The target is a DUF4158 domain-containing protein from Actinomycetes, and the sequence used here may be one domain of it. Its site is a patch of helices and adjoining loops, with nonpolar and aromatic side chains bordered by charged ones. The binder is an 80-residue minibinder that lays two helices across this patch.

Target sequence: MARTPLDLDELVEHWTLLKDEQGLVSGKRGATRLGFAVVLKFYTQYGRCPRNRAELPGEAVEFVARQVQVPASELDLYDWTGRTVEYLRA

Starting binder: SPSRRVMRRYLKRQIYNLIGIIIQIDEDYDDTLRRYRAAAGAGADPDEIDALIETLGDYIEFRRHFIRKLERAIRELKAA

In silico complex, binder last:
């Protein structure tokens, strides 16, 4: 399956927060800010929520993290409970 | 420069895609709401409840965002 590194063109095209998207994250902080932003861009590209952290490419998370000024490691603190696939709960 | 026909086709495709995203958000919202109700009824851990509430809020914000995009695309199509 797709497990490829993202090139710069793909990062710019799919993982750049547009001005109105920057407005959506402006009231958020820390893990919530980063998690919201990466999920929003994933939704925009794939038309669904990511099932787990593994679906988020590390390069994309880093690219978004720089834009929202939150360290990428903060995503480890993001509570995926509301978005976690069913078998992880069962 | 792109013809009106090319621009209109692009906008129609964008509208179709945006409608699909909004429908999926509504389905994900409904699923998360069911999970929230079940968890609250079972007395689940407060952190789990808070995460579900946050996710519901995020879907409301996502939906509002994509609706705005859809309205803009429709306005552009009518002008093109």
């Amino acid at each position: 399956m797709a497990r490829t590194p993202l090139d710069l063109d793909e990062l710019v095209e799919h993982w750049t927060l547009l001005k109105d998207e920057q407005g959506l994250v402006s009231g958020k902080r820390g893990a919530t800010r980063l998690g919201f932003a990466v999920v929003l861009k994933f939704y925009t590209q794939y038309g669904r929520c990511p099932r787990n952290r593994a679906e988020l490419p590390g390069e994309a998370v880093e690219f978004v993290a720089r834009q929202v000024q939150v360290p990428a490691s903060e995503l480890d603190l993001y509570d995926w409970t509301g978005r976690t696939v069913e078998y992880l709960r069962a | 420069s792109p013809s009106r026909r090319v621009m209109r086709r692009y906008l129609k495709r964008q509208i179709y895609n945006l409608i699909g995203i909004i429908i999926q958000i509504d389905e994900d919202y409904d699923d998360t709401l069911r999970r929230y109700r079940a968890a609250a009824g079972a007395g689940a851990d407060p952190d789990e409840i808070d995460a579900l509430i946050e996710t519901l809020g995020d879907y409301i914000e996502f939906r509002r965002h994509f609706i705005r995009k859809l309205e803009r695309a429709i306005r552009e199509l009518k002008a093109a």

All structures here are computed, and every effect reported rests on a model's prediction of the interface, with nothing measured. Each candidate is built from the best design so far, called the reference, and compared with it. Edits are always in the binder, and the target's residues are identified as such.

The first candidate carries L52N and F66E, both in helix 2. L52 grazes target G82, while F66 rests on target L40 and T44. The predicted verdict on binding is much worse, and the model cannot place the binder with confidence. A charge beside a leucine is a plausible cause, though the two edits are not separated.

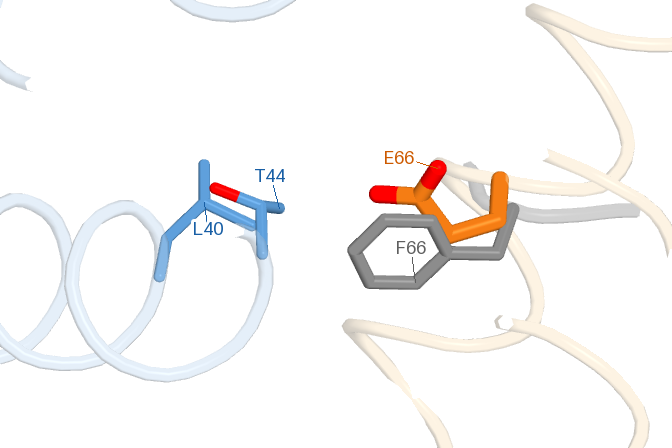
F66E beside target L40 and T44, with the old side chain gray, the new one orange and target residues blue. These views use one predicted model apiece and draw its polar contacts as dashes; the description keeps to bonds found in a majority of the models.

The next candidate combines T32S in helix 1 with A51S in helix 2. T32 lightly touches target G82, and A51 lies against target D79. Predicted affinity goes up, and both edits enter the reference. S32 hydrogen-bonds to the backbone of target G82, while S51 bonds to target D79 and touches target T81. Small hydroxyl side chains seem to suit this polar loop, although either edit could account for the gain.

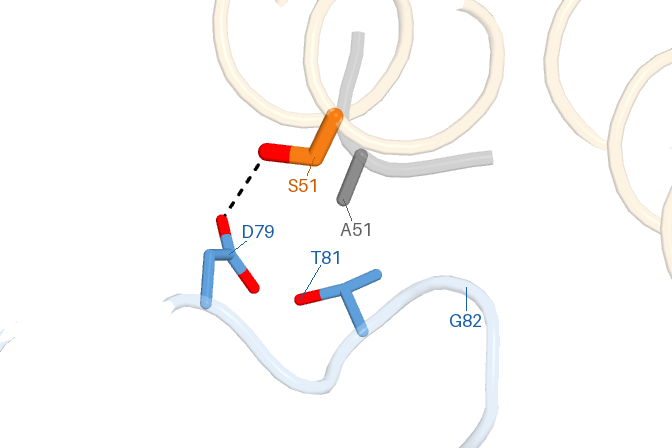
A51S with target D79, T81 and G82.

L52Q is paired with H65S. L52 skims target T81 and G82, and H65 hydrogen-bonds to target E21 while leaning on target L24. Against the reference, predicted affinity is far lower, with no reliable placement. Serine is probably too short to replace the histidine's contacts, but the glutamine may also contribute.

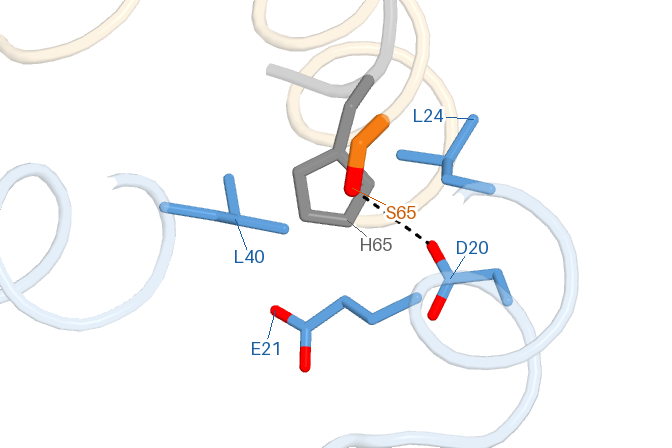
H65S with target D20, E21, L24 and L40.

F62Y alters a helix 2 ring that nestles among target F36, V39, L40 and Y43. Taken alone, this edit greatly weakens predicted binding and leaves the docking uncertain. A hydroxyl in nonpolar surroundings needs a partner and may not find one in this design, but no dependable contacts are available to confirm that.

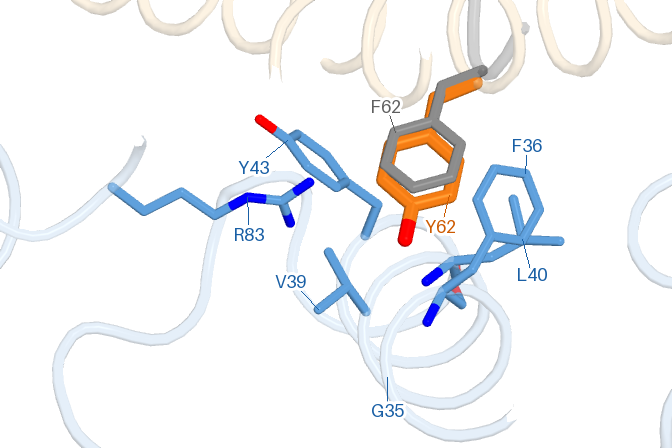
F62Y overlaid on the reference pose, near target F36, V39, L40 and Y43.

E61D, F66L and R72M come together. E61 forms a salt bridge with target K28 and touches target F36, F66 covers target L40, Y43 and T44, and R72 brushes target D20. Modelled binding worsens sharply, and no arrangement is convincing. Leucine keeps the nonpolar character at position 66 but may cover too little surface, though the other edits could share the blame.

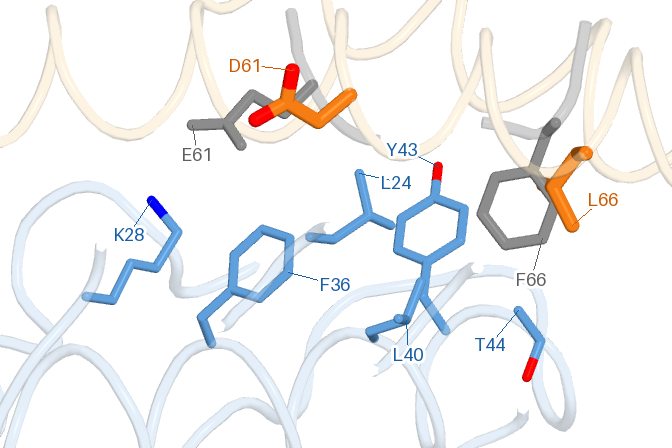
E61D and F66L with target K28, F36, L40, Y43 and T44.

Another candidate makes D58W and F62R. D58, in helix 2, pairs with target K28 and R83, and F62 fills the nonpolar cluster around target V39. Predicted affinity drops steeply, without a trustworthy complex. Losing two salt bridges and putting a charge into that cluster could each be costly.

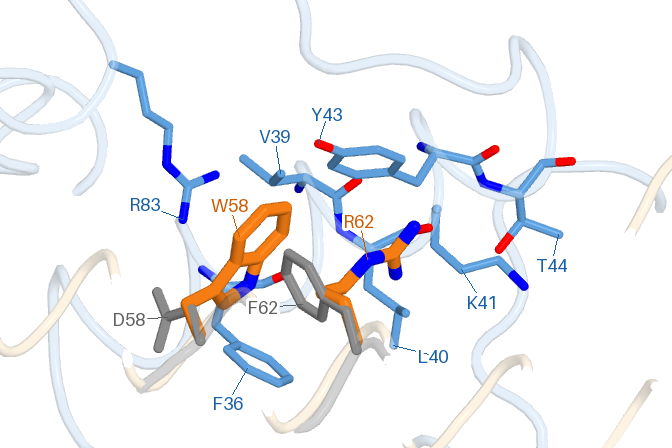
F62R and D58W overlaid on the reference pose, near target F36, V39, L40, Y43 and R83.

S51N, D58E and Y59K all fall in helix 2. S51 bonds to target D79, D58 bridges target K28 and R83, and Y59 leans on target Y43. This variant's computed affinity is far below the reference's, and its position is unresolved. One possible cause is that lysine replaces an aromatic contact with a positive charge near target R83.

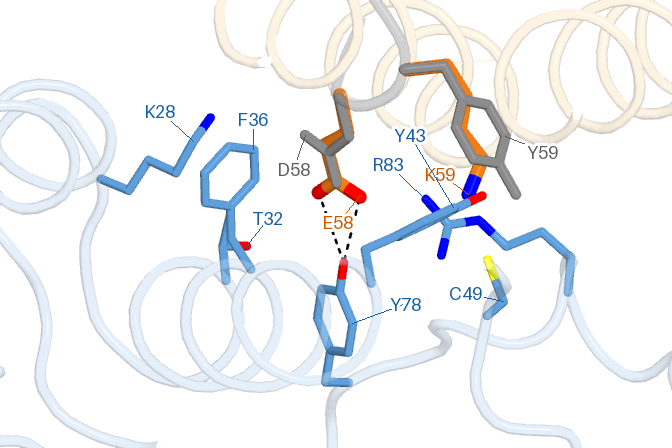
D58E and Y59K with target K28, F36, Y43 and R83.

Consider F66Y, which adds a hydroxyl to the ring lying on target L40, Y43 and T44. It is predicted to impair binding severely, and the model settles on no pose. Since this is the only edit, the spot appears to have little tolerance for the extra length or polarity.

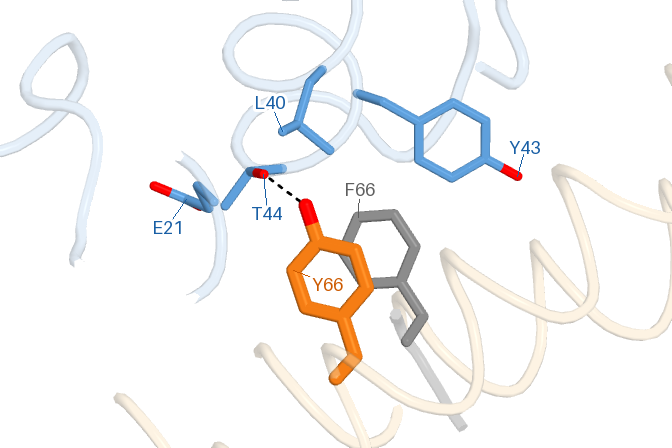
F66Y with target E21, L40, Y43 and T44.

D58Q, F62K and F66G replace the acid that pairs with target K28 and R83 and the two rings that share target L40 and Y43. The computed verdict is much worse binding, with no credible docking. The candidate gives up charge pairing and much nonpolar surface at once, and glycine may also loosen the helix.

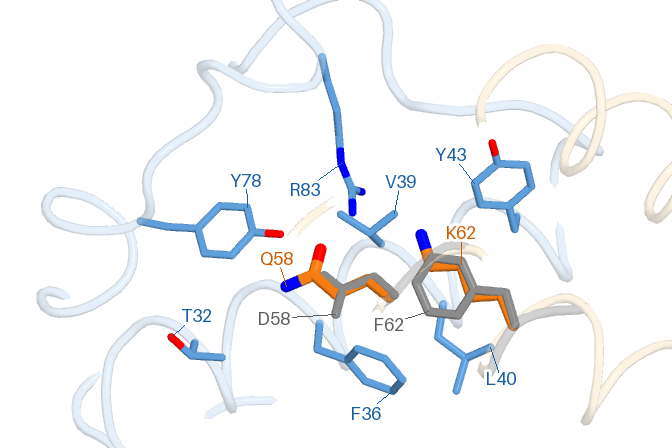
F62K and D58Q overlaid on the reference pose, near target F36, V39, L40, Y43 and R83.

I25V, F62Y and K69M form the next candidate. I25, in helix 1, touches target Y43, F62 sits in the nonpolar cluster, and K69 grazes target L18 and E21. Predicted affinity rises greatly, and all three edits are carried forward. Y62 keeps the ring's contacts and adds a hydrogen bond to the backbone of target F36. V25 still meets target Y43, while M69 has no lasting contact. Because F62Y alone fared badly, the tyrosine seems to depend on one or both companions, in a way the contacts do not explain.

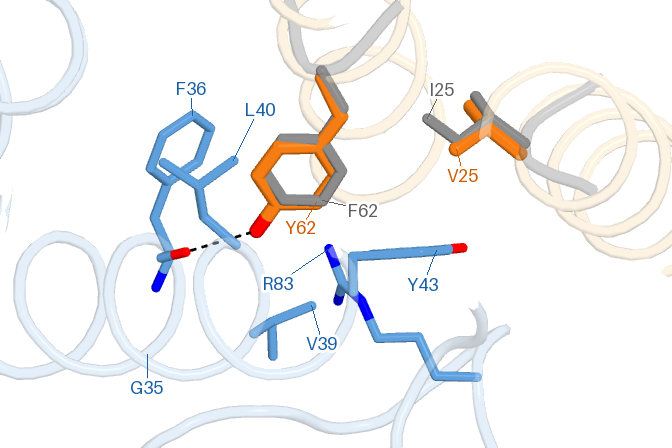
F62Y and I25V with target F36, V39, L40 and Y43.

D31E, S51Q and E54K follow. D31 has no consistent partner, S51 bonds to target D79, and E54 bonds to target T32. Relative to the reference, modelled affinity is far lower, and the binder has no clear position. Glutamine may be too long for the serine's place, and lysine reverses a charge near a basic part of the site.

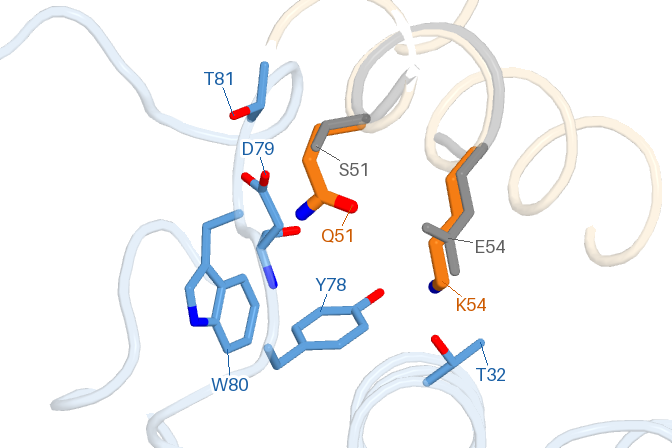
S51Q and E54K overlaid on the reference pose, near target T32, D79 and T81.

Q24S, S32V and Y59A change residues that contact target R48, the backbone of target G82 and target Y43, respectively. Together they weaken predicted binding greatly, leaving no dependable pose. Valine cannot make the serine's hydrogen bond, and the other two edits shorten contacting side chains, so the losses may add up.

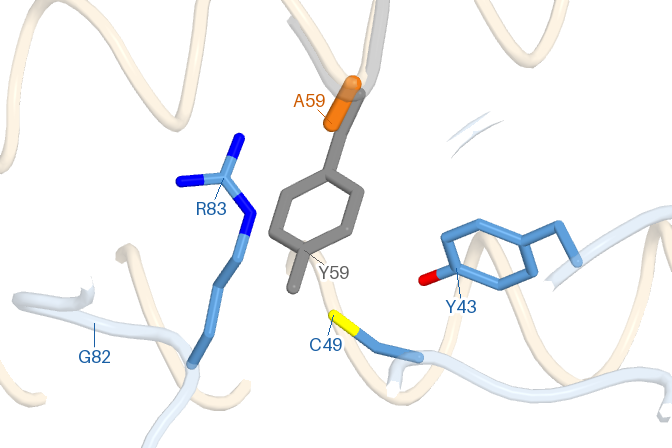
Y59A overlaid on the reference pose, near target Y43, G82 and R83.

The next candidate carries E48K, L52F and Y62N. E48 and L52 only skim the target loop at T81, whereas Y62 is lodged among target F36, V39, L40 and Y43. Binding is predicted to be much worse, and the placement is doubtful. Loss of the ring at position 62 is the likeliest cause, so the result says little about the other two edits.

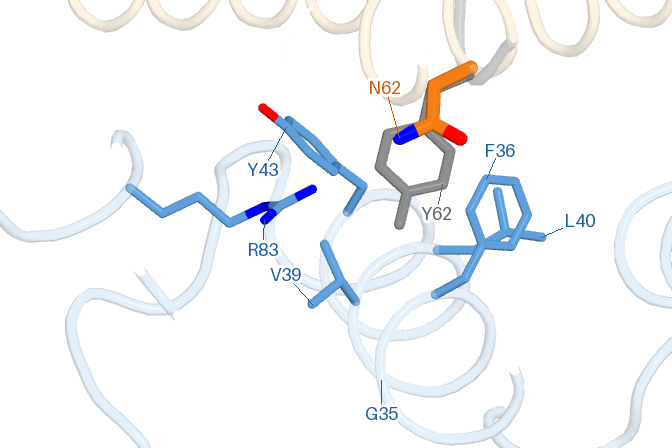
Y62N overlaid on the reference pose, near target F36, V39, L40 and Y43.

L52Y stands alone, at a leucine that just reaches target T81 and G82. Predicted affinity goes up, and the edit joins the reference. Y52 now lies fully against both residues. A broad ring probably suits the exposed backbone around a glycine, and the earlier substitutions here all came with other potentially disruptive edits.

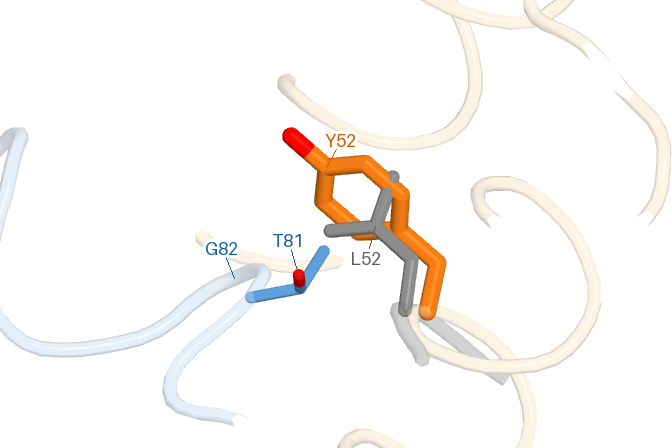
L52Y with target T81 and G82.

E61I replaces the glutamate that pairs with target K28 and touches target F36. The variant has higher predicted affinity than the reference and takes its place. I61 contacts target L24 as well as F36, and binder E54 picks up the salt bridge to target K28. The gain probably comes from extending the nonpolar contact while the lysine still has acidic partners.

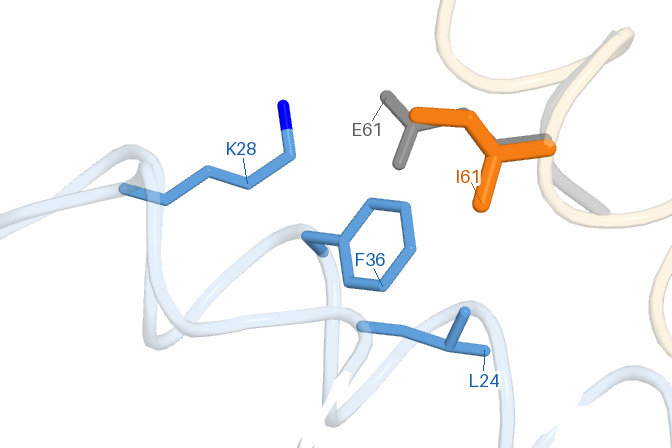
E61I with target L24, K28 and F36.

Consider D58E, Y59F and I61V together. D58 bridges target K28 and R83, Y59 touches target Y43, and I61 covers target L24 and F36. These edits weaken modelled binding and are dropped. F59 and V61 keep the same partners, and E58 retains target R83 and bonds to target Y78. However, both E58 and binder E54 lose their salt bridges to target K28, which may explain the decline.

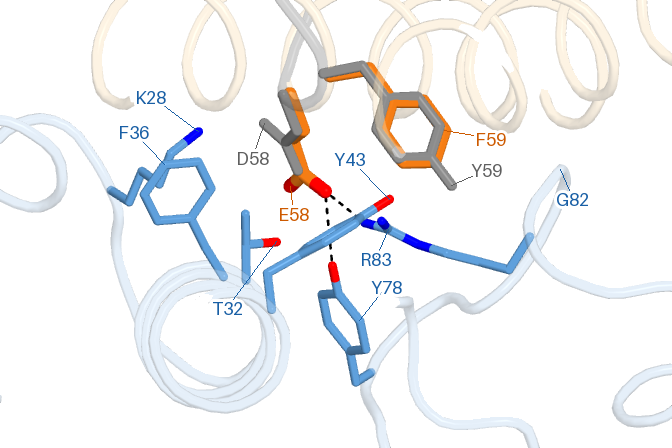
D58E and Y59F with target K28, F36, Y43, Y78 and R83.

E54N, T55V and Y62F are tried next. E54 pairs with target K28, while T55 and Y62 hydrogen-bond to the backbones of target T81 and F36, respectively. The predicted verdict is worse binding. All three polar links disappear, although F62 keeps its nonpolar contacts. Binder Q24 and V25 gain backbone hydrogen bonds with target Y43, but Q24 leaves target G47 and R48, and binder Y59 leaves target Y43. The losses apparently outweigh the gains, with no single edit clearly responsible.

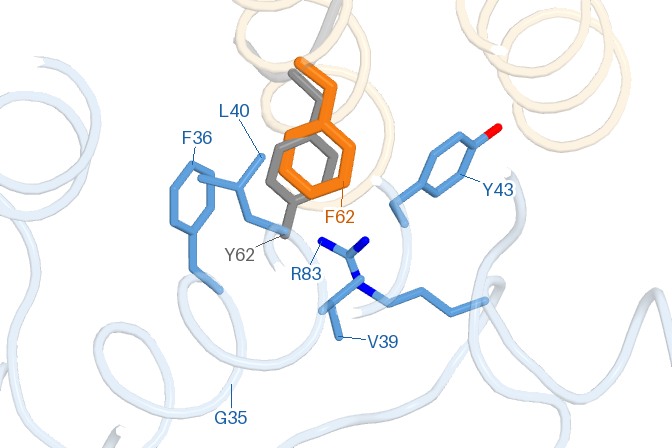
Y62F with target F36, V39, L40 and Y43.

F66N changes the ring that now rests on target L40 and Y43. Predicted affinity falls sharply, and the model finds no secure fit. A small amide probably leaves this surface poorly covered, which agrees with the results of every other substitution at this position.

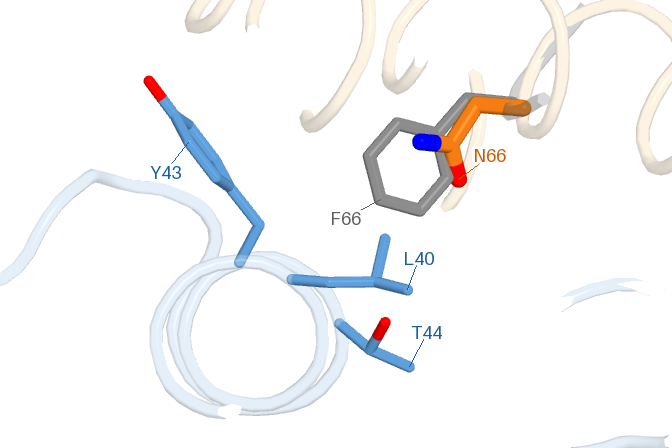
F66N overlaid on the reference pose, near target L40, Y43 and T44.

N17R and R35L in helix 1 accompany T55A in helix 2. N17 and R35 have no persistent target contacts, while T55 bonds to the backbone of target T81 and touches target G82 and R83. Computed affinity is higher than the reference's, and all three edits are kept. R17 hydrogen-bonds to the backbone of target T44, and A55 stays against target R83. L35 meets target L88, as do binder D28 and D31, and binder Y59 now bonds to the backbone of target G82. Helix 1 seems to engage more of the target, and alanine may make room for Y59, but no edit is isolated.

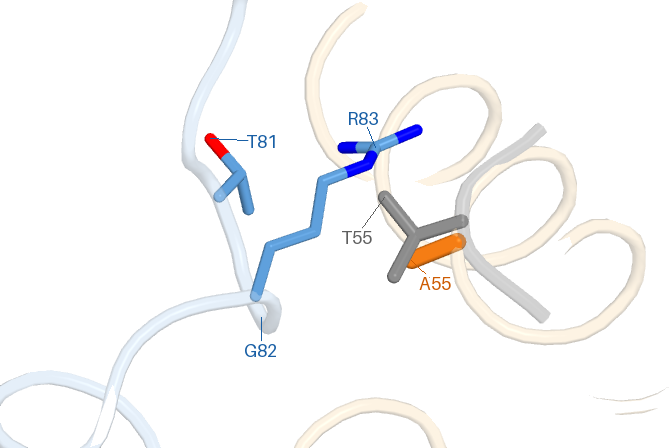
T55A with target T81, G82 and R83.

This last candidate is the best overall, with a confidently modelled interface and far better predicted binding than the start. It carries N17R, I25V, T32S, R35L, A51S, L52Y, T55A, E61I, F62Y and K69M.

Final binder: SPSRRVMRRYLKRQIYRLIGIIIQVDEDYDDSLRLYRAAAGAGADPDEIDSYIEALGDYIIYRRHFIRMLERAIRELKAA

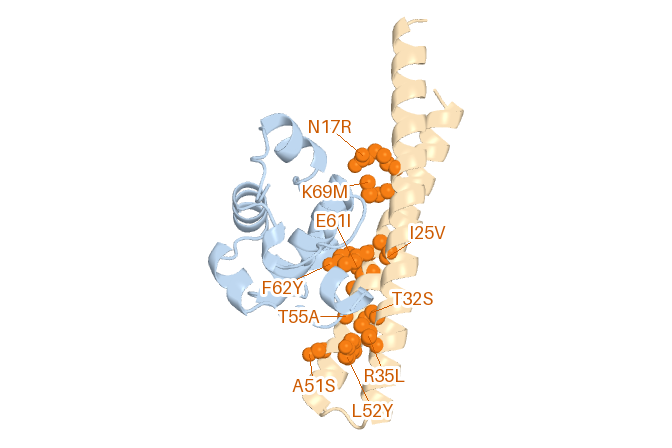
The final complex, with the target pale blue, the binder pale orange and side chains that differ from the start shown as orange spheres.

The predictions favor a nonpolar core over target L24, F36, V39, L40 and Y43, built from isoleucine at binder position 61, an aromatic ring at 62 and phenylalanine at 66. Tyrosine at 62 adds a backbone hydrogen bond, but is favored only in the company of V25 and M69. Along the target loop from D79 to R83, the predictions favor serines at binder positions 32 and 51, tyrosines at 52 and 59, and a small residue at 55. At the edges, binder D58 pairs with target K28, H65 with target E21, R72 with target D20, and D28 and D31 with target R89, while R17 reaches the backbone of target T44 and L35 covers target L88. The predictions argue against replacing F66, even with tyrosine, against charged or small polar residues at 62, and against leaving target K28 without an acidic partner. Several of these preferences come from grouped edits, so they are best carried over together.